# Side-chain swaps in a nanobody against a DUF2007 protein

The target was a DUF2007 domain-containing protein from Bacteroidota.

Target sequence: MESHYKKIYSGNFIIIQLLSARLEEAGINPIVKDESHLGLSAVGVSDYQGEIDLYVNENEMDKAGQVIEDTLSRMKSENKD

Starting nanobody, numbered sequentially rather than by an antibody scheme: QVQLVESGGGLVQAGGSLRLSCAASGLTSSHLLRAWFRRAPGKEREFVAAIGRFLGITYYADSVKGRFTISRDHAKNTVSLQMNSLRPEDTAVYYCAATDYFSEEGWLTPENFNYWGQGTRVTVSA

Co-folded model of the target and the binder:
């Protein structure tokens, strides 16, 4: 991602979907890059779980960072029961 | 090239206060969290406090809540840790750290931070 995109989050698929939805609500269209499945065998001989990366345009970084920071902080608050 | 430099460590009596500072150079718009970790003799590095770049949301280890305060000065690209009501168990080398991206729950573990200072020693005497 050398041109205008920067990685802003790395994690599991479920959190990536949540963050993507929140970013899209804010008018930001992130790029999801799943490096985890590039080496998987079609024969299914082993489980593979890799991290999935979320990229946003550099000019969207301030807005995207706020959305992600806010979303993650709310998740931590909700887990403090 | 990113460099983090801690300062403000020293010897203090229990109940006292110290303020640590972390100056950063070479950090870009992509650094998203700044944090303090500490390593007591014979132990692994443990999380102390973190602050988010954008909203300034703060996070604290349970062992320091109410006693330590993390803050950030955007203009000087510094992060500070005000340590009050110090206890002997707070004795450690304190490291500041930064990361280029958020990660799930892992924002609180050393392996998720990309940049590290060399540390400043804090000794709290009984």
């Amino acid at each position: 991602m050398e041109s205008h995109y920067k990685k802003i989050y790395s994690g599991n698929f479920i959190i990536i979907q949540l963050l993507s939805a929140r970013l899209e609500e804010a008018g930001i269209n992130p790029i999801v890059k799943d490096e985890s499945h590039l080496g998987l065998s079609a024969v299914g001989v082993s489980d593979y779980q890799g991290e999935i990366d979320l990229y946003v345009n550099e000019n969207e970084m301030d807005k995207a960072g706020q959305v992600i920071e806010d979303t993650l902080s709310r998740m931590k608050s909700e887990n403090k029961d | 090239q990113v460099q983090l430099v801690e300062s403000g460590g020293g010897l203090v009596q229990a109940g006292g206060s110290l303020r640590l500072s972390c100056a950063a150079s070479g950090l870009t718009s992509s650094h998203l969290l700044r944090a303090w970790f500490r390593r007591a003799p014979g132990k692994e590095r443990e999380f102390v406090a973190a602050i988010g770049r954008f909203l300034g949301i703060t996070y604290y280890a349970d062992s320091v809540k109410g006693r330590f305060t993390i803050s950030r000065d955007h203009a000087k690209n510094t992060v500070s840790l005000q340590m009050n009501s110090l206890r002997p168990e707070d004795t450690a080398v304190y490291y500041c750290a930064a990361t280029d991206y958020f990660s799930e729950e892992g924002w609180l573990t050393p392996e998720n931070f990309n940049y590290w200072g060399q540390g400043t020693r804090v000794t709290v005497s009984a």

Every structure and binding outcome described here was computed, and none was measured.

Candidate 1. Two swaps in the binder's CDR3 loop, Phe102 to Tyr and Glu104 to Asp, greatly improved predicted binding. Tyr102 kept the backbone hydrogen bonds to target strand residues Ile8 and Ser10 and added a hydrogen bond to Glu69 on the target helix. Glu104 had bonded to target Asn12; the shorter Asp bonded to that residue's backbone and to target Tyr9, and lay against Gly11. Either swap could account for the gain. This candidate became the reference, the design on which swaps were made and judged until a better one replaced it.

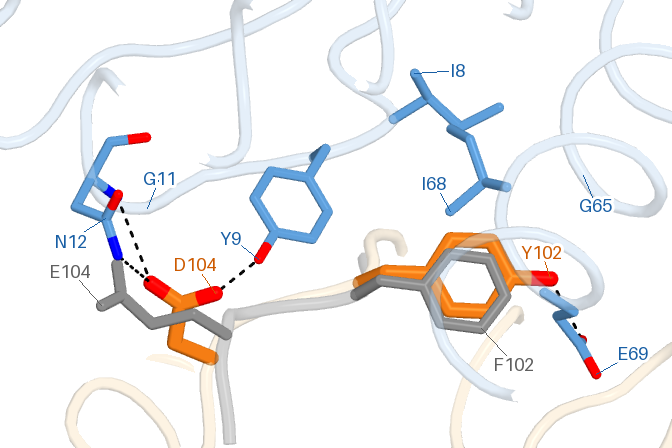
Phe102 to Tyr and Glu104 to Asp, with old side chains gray, new ones orange and target residues, including Tyr9, Asn12 and Glu69, blue. Dashes in these pictures mark polar contacts in a single prediction; the text goes by what most predictions agree on, which may be fewer bonds.

Candidate 2. With Leu32 to Phe in CDR1, the nanobody was predicted to bind worse. Both side chains touched target Ile8 and Met61, but in CDR2, binder Arg53 lost its backbone hydrogen bond to target Glu69, and binder Ile57 left target Leu72 and Lys76. The bulkier ring may have disturbed the neighboring loop.

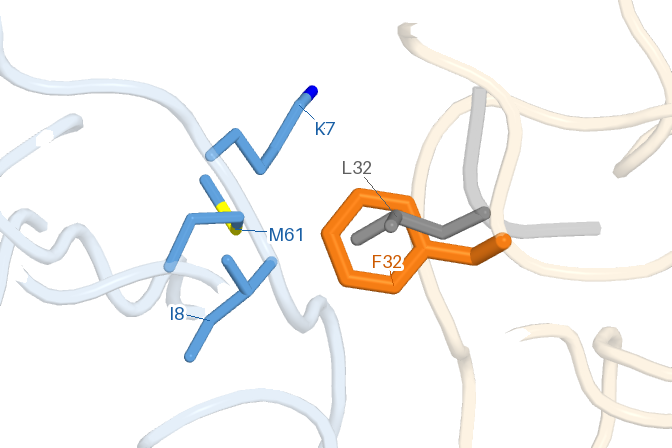
Leu32 to Phe beside target Lys7, Ile8 and Met61.

Candidate 3. Gly52 to Arg and Phe54 to Leu, both in CDR2, made a much poorer predicted binder. Phe54 had covered Asp62, Gly65 and Gln66 on the target helix, whereas Leu reached only Glu69. Arg52 merely grazed target Leu72, and two backbone hydrogen bonds to target Glu69 disappeared. Losing the ring or crowding the glycine's place could each be responsible.

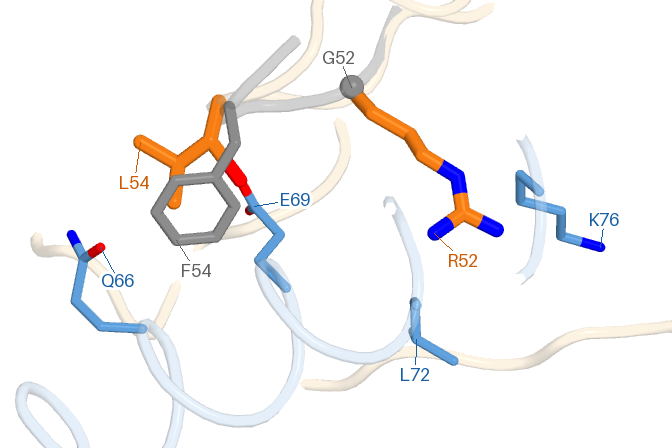
Gly52 to Arg and Phe54 to Leu near target Gln66, Glu69 and Leu72, with the old binder laid onto the new pose.

Candidate 4. Pairing Leu32 to Phe with Thr58 to Ser sharply reduced predicted binding. In the reference, Leu32 touched target Ile8 and Met61, and Thr58 in CDR2 skimmed target Lys76. The candidate could not be placed reliably on the target, so contacts could not explain why it fared worse than Phe32 alone.

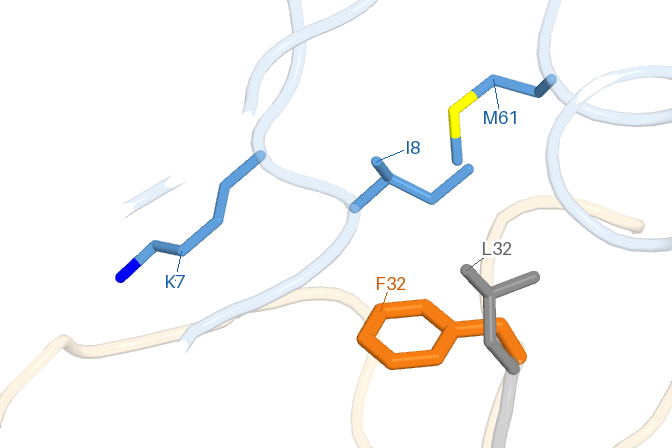
Leu32 to Phe near target Ile8 and Met61, with the candidate laid onto the reference pose.

Candidate 5. His31 to Leu and Phe54 to Tyr gave a better predicted binder. Position 31, in CDR1, made no lasting target contact before or after. Tyr54 preserved the ring's packing on the target helix and added a hydrogen bond to Asp62 there, making it the likelier contributor, although neither swap was tested alone. Both were carried forward in the new reference.

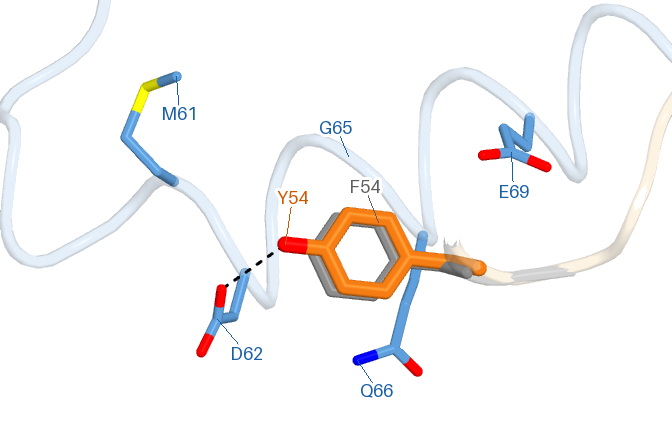
Phe54 to Tyr against target Asp62, Gly65 and Gln66.

Candidate 6. Predicted binding fell steeply with Leu32 to Phe and Tyr102 to Arg. Arg102 held the backbone pairing with the target strand but lost tyrosine's contacts with target Gly65, Ile68 and Glu69. The binder shifted, and its Phe32 now met the last two. Arginine's flexible, charged chain may suit this partly hydrophobic site poorly, though Phe32 had already been unfavorable by itself.

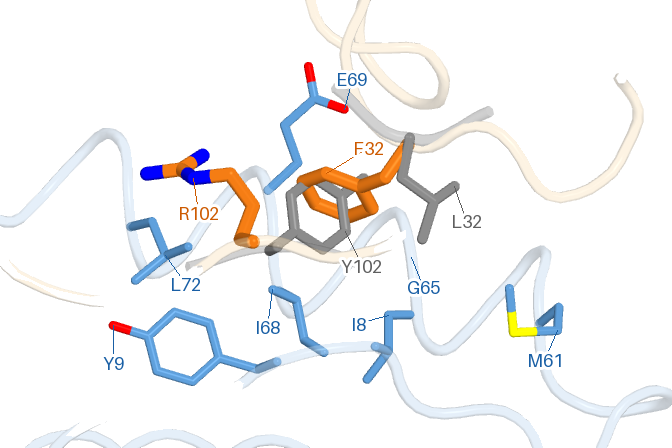
Leu32 to Phe and Tyr102 to Arg among target Ile8, Tyr9, Ile68 and Glu69.

Candidate 7. The single swap Tyr102 to Thr greatly reduced predicted binding. The backbone bonds survived, but threonine packed only against target Tyr9, which also lost a hydrogen bond from binder Asp104. Strand pairing was apparently insufficient without a side chain that spanned the distance to the target helix.

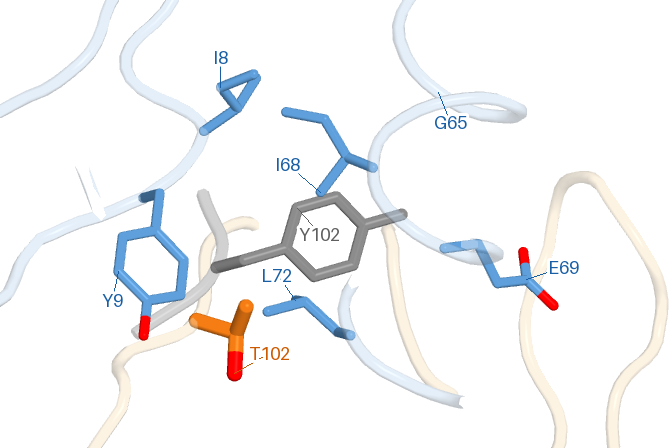
Tyr102 to Thr between target Tyr9 and helix residues Ile68 and Glu69.

Candidate 8. After Tyr54 to Asp, the nanobody was predicted to bind far worse. Aspartate still touched target Gly65 and Gln66, but gave up the hydrogen bond to target Asp62 and brought a negative charge close to both Asp62 and Glu69. Repulsion probably compounded the loss of the ring.

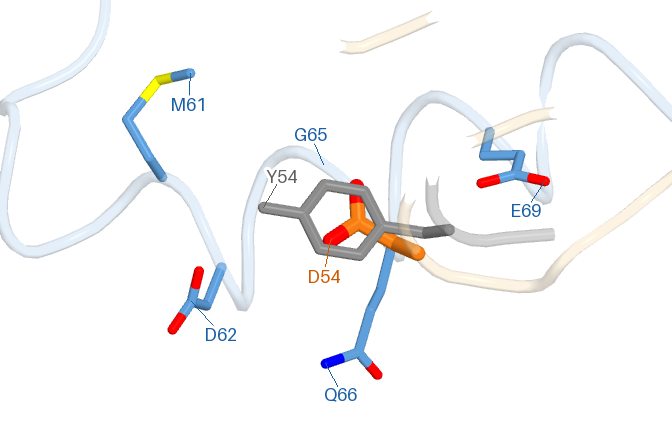
Tyr54 to Asp near target Asp62, Gln66 and Glu69.

Candidate 9. Combining Tyr102 to Thr with Asp104 to Leu produced a far poorer predicted binder. Thr102 again fell short of the target helix. Leu104 traded aspartate's side-chain hydrogen bonds for packing against target Ile15, Met75 and Lys76. Those contacts did not make up for threonine, whose large cost obscured leucine's own effect.

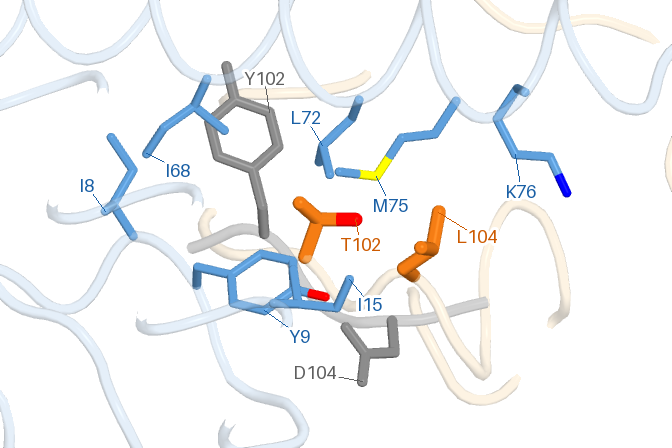
Tyr102 to Thr and Asp104 to Leu with target Tyr9, Ile15, Met75 and Lys76.

Candidate 10. Ile57 to Arg and Trp107 to Glu left predicted binding about the same. Ile57 had touched target Glu69, Leu72, Ser73 and Lys76, of which Arg kept only Leu72. In CDR3, Glu107 lost tryptophan's packing on target loop residues Gly11, Gly50 and Glu51 and sat near the last one's like charge. The contacts did not explain why these losses were tolerated, and neither swap was kept.

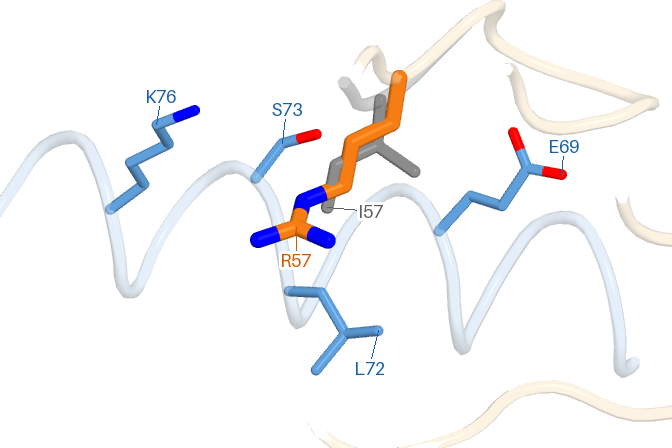
Ile57 to Arg along target Glu69, Leu72, Ser73 and Lys76.

Candidate 11. Changing Tyr102 to Ile made predicted binding much weaker. Isoleucine retained the strand pairing and touched target Tyr9 and Leu72, but neither reached Gly65 and Ile68 nor bonded to Glu69. Hydrophobic character alone seemed unable to replace tyrosine's length and polar tip.

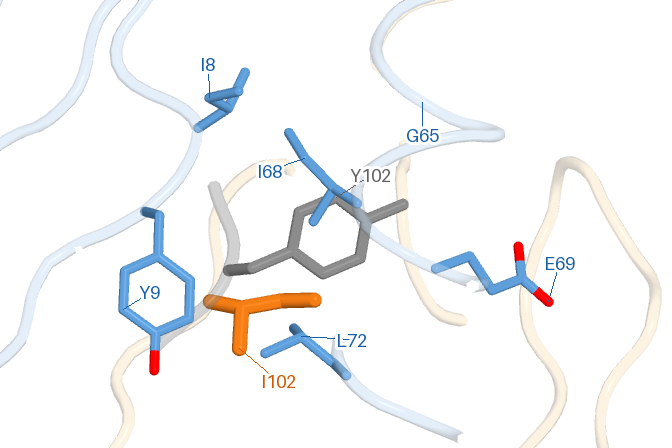
Tyr102 to Ile amid target Tyr9, Ile68, Glu69 and Leu72.

Candidate 12. A nanobody carrying Leu32 to Asn and Tyr102 to Trp was predicted to bind much worse. Asn32 only brushed target Ile8, where leucine had packed. Trp102 spanned the target's strand and helix but lacked the contact with Gly65 and the hydrogen bond to Glu69. Either swap might have caused the decline.

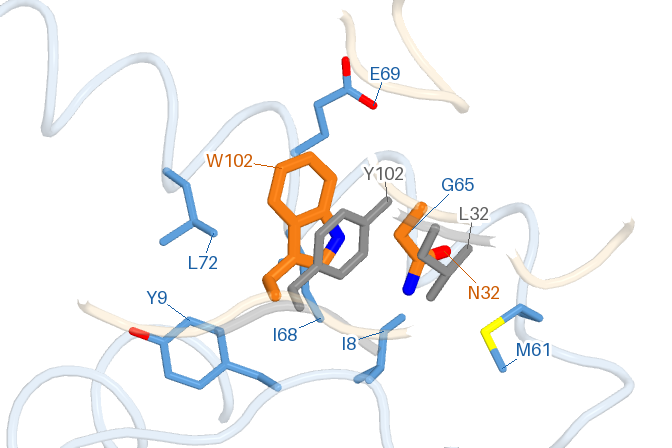
Leu32 to Asn and Tyr102 to Trp around target Ile8, Gly65 and Glu69.

Candidate 13. Gly52 to His with Asp100 to Leu severely reduced predicted binding. The original residues had been marginal to the interface, Gly52 near target Glu69 and Asp100, in CDR3, near target Lys7 and Met61. No dependable arrangement of the complex emerged, leaving the cause open. As in candidate 3, position 52 may have lacked room for a large side chain.

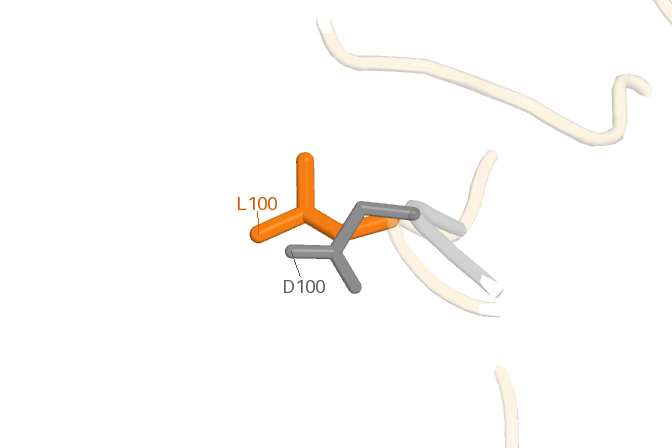
Asp100 to Leu, with the candidate laid onto the reference pose and no target residue close enough to draw.

Candidate 14. Predicted binding was essentially unchanged by Tyr54 to Trp and Asp100 to Met. Tryptophan covered target Asp62, Gly65 and Gln66 without tyrosine's hydrogen bond to Asp62, suggesting that a larger ring could do without it. Met100, like aspartate, scarcely met target Lys7 and Met61. The reference stayed as it was.

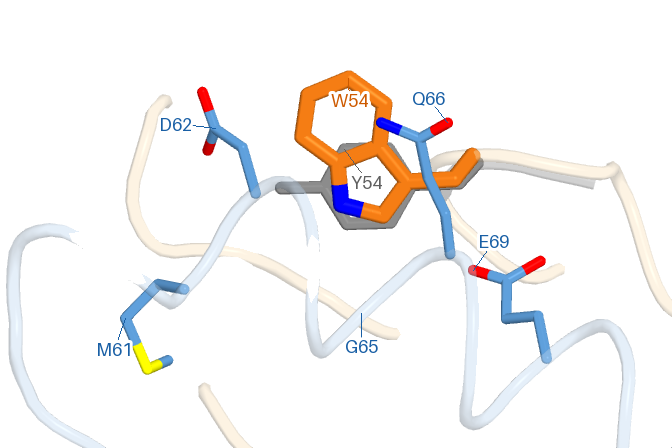
Tyr54 to Trp over target Asp62, Gly65 and Gln66.

Candidate 15. Arg53 to Pro and Tyr102 to Phe yielded a poorer predicted binder. Proline, which has no backbone NH, rested against target Glu69 without arginine's backbone hydrogen bond. Phe102 kept the ring's packing but, lacking a hydroxyl, also lost its bond to Glu69. Binder Asp104 lost contacts with target Tyr9 as well, so several losses may have contributed.

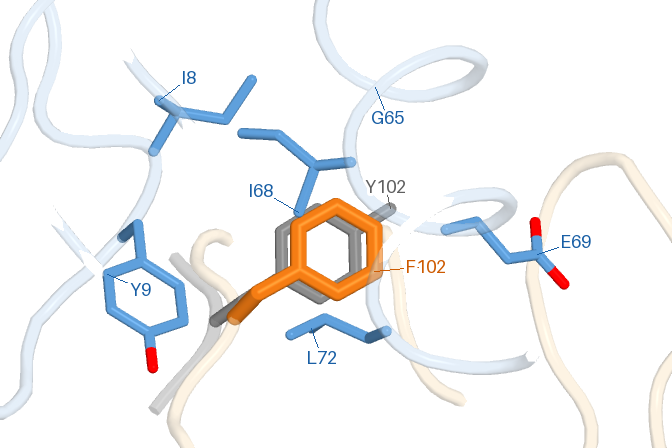
Tyr102 to Phe beside target Tyr9, Ile68 and Glu69.

Candidate 16. With Arg53 to Asp and Tyr59 to Asn in CDR2, the candidate was predicted to bind about as well as the reference, which was retained. Asp53 lost the backbone bond to target Glu69, and position 59 remained at the fringe, near target Lys76. That one bond appeared dispensable in this pairing.

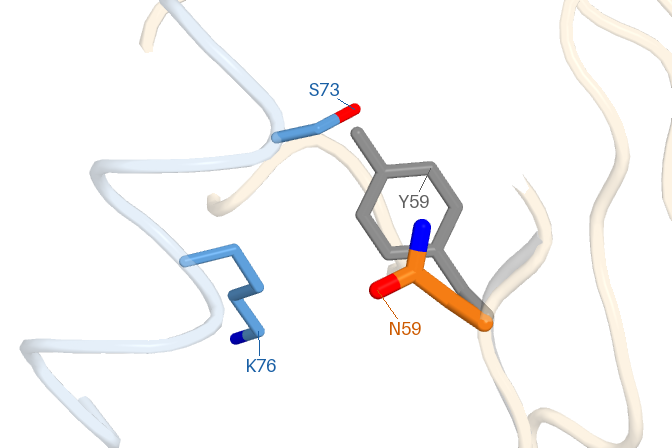
Tyr59 to Asn near target Ser73 and Lys76, with the old binder laid onto the new pose.

Candidate 17. Tyr59 to Val and Ser103 to Asp caused a large drop in predicted binding. Val59 packed against target Lys76, which tyrosine had only grazed. Ser103, in CDR3, had lightly touched target Tyr9 and Ser10, while Asp placed a negative charge near target Glu51. Repulsion was a plausible cause, though the swaps were not separated.

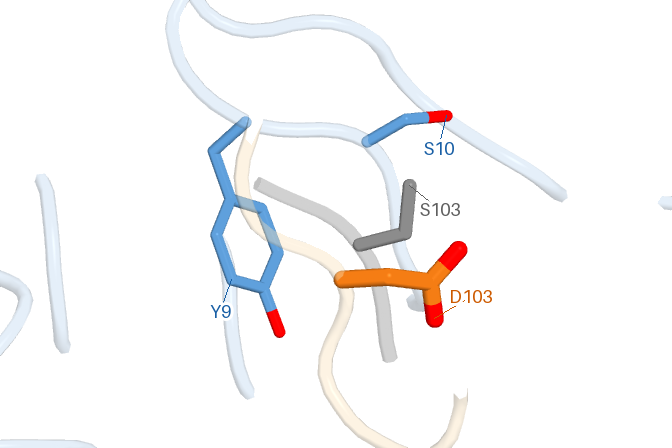
Ser103 to Asp next to target Tyr9 and Ser10.

Candidate 18. Trp107 to Arg improved predicted binding. Arginine kept the contact with target Gly11 and lost those with Gly50 and Glu51, so packing did not explain the gain. A positive charge might suit the surroundings of target Glu51, but no salt bridge appeared, and Glu107 had been tolerated alongside Arg57 in candidate 10. This candidate became the reference.

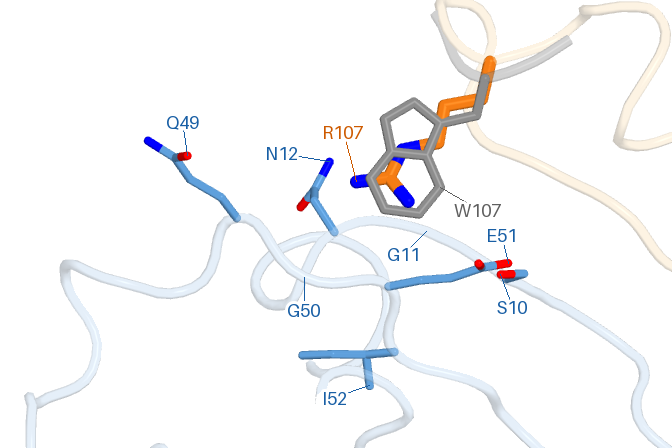
Trp107 to Arg near target Gly11, Gly50 and Glu51.

Candidate 18 was the best design overall. It carried Leu31, Tyr54, Tyr102, Asp104 and Arg107, had a confidently modelled interface, and was predicted to bind far better than the starting nanobody.

Final sequence: QVQLVESGGGLVQAGGSLRLSCAASGLTSSLLLRAWFRRAPGKEREFVAAIGRYLGITYYADSVKGRFTISRDHAKNTVSLQMNSLRPEDTAVYYCAATDYYSDEGRLTPENFNYWGQGTRVTVSA

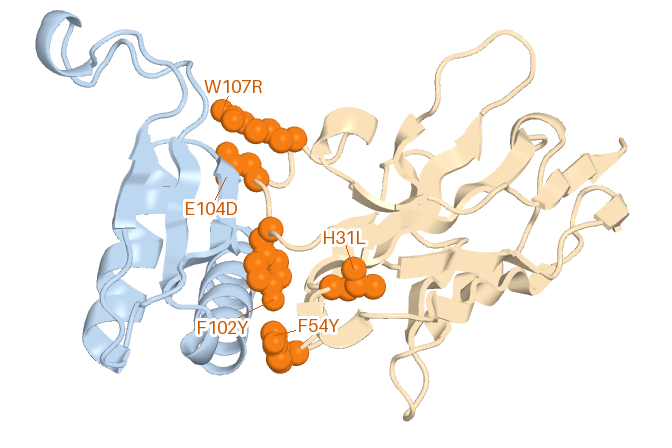
The whole final complex, with the target pale blue, the binder pale orange and side chains that differ from the start as orange spheres.

Against this target, the predictions favored a binder that engaged both the strand around Tyr9 and the helix around Glu69. Binder position 102 joined the two, and tyrosine suited it best: its backbone paired with the strand, its ring reached the helix, and its hydroxyl could bond to target Glu69. Binder position 54 favored an aromatic side chain, Tyr or possibly Trp, with the CDR2 backbone at 53 to 56 also bonding to that glutamate. Supporting binder residues were Leu32 against target Ile8, Asp104 bonded to target Tyr9 and Asn12, and Arg107 beside target Gly11.

The predictions argued against short, branched side chains at binder position 102, aspartate at 54 and phenylalanine at 32. Large residues at 52 and a negative charge at 103 also looked best avoided, although that evidence came only from paired swaps.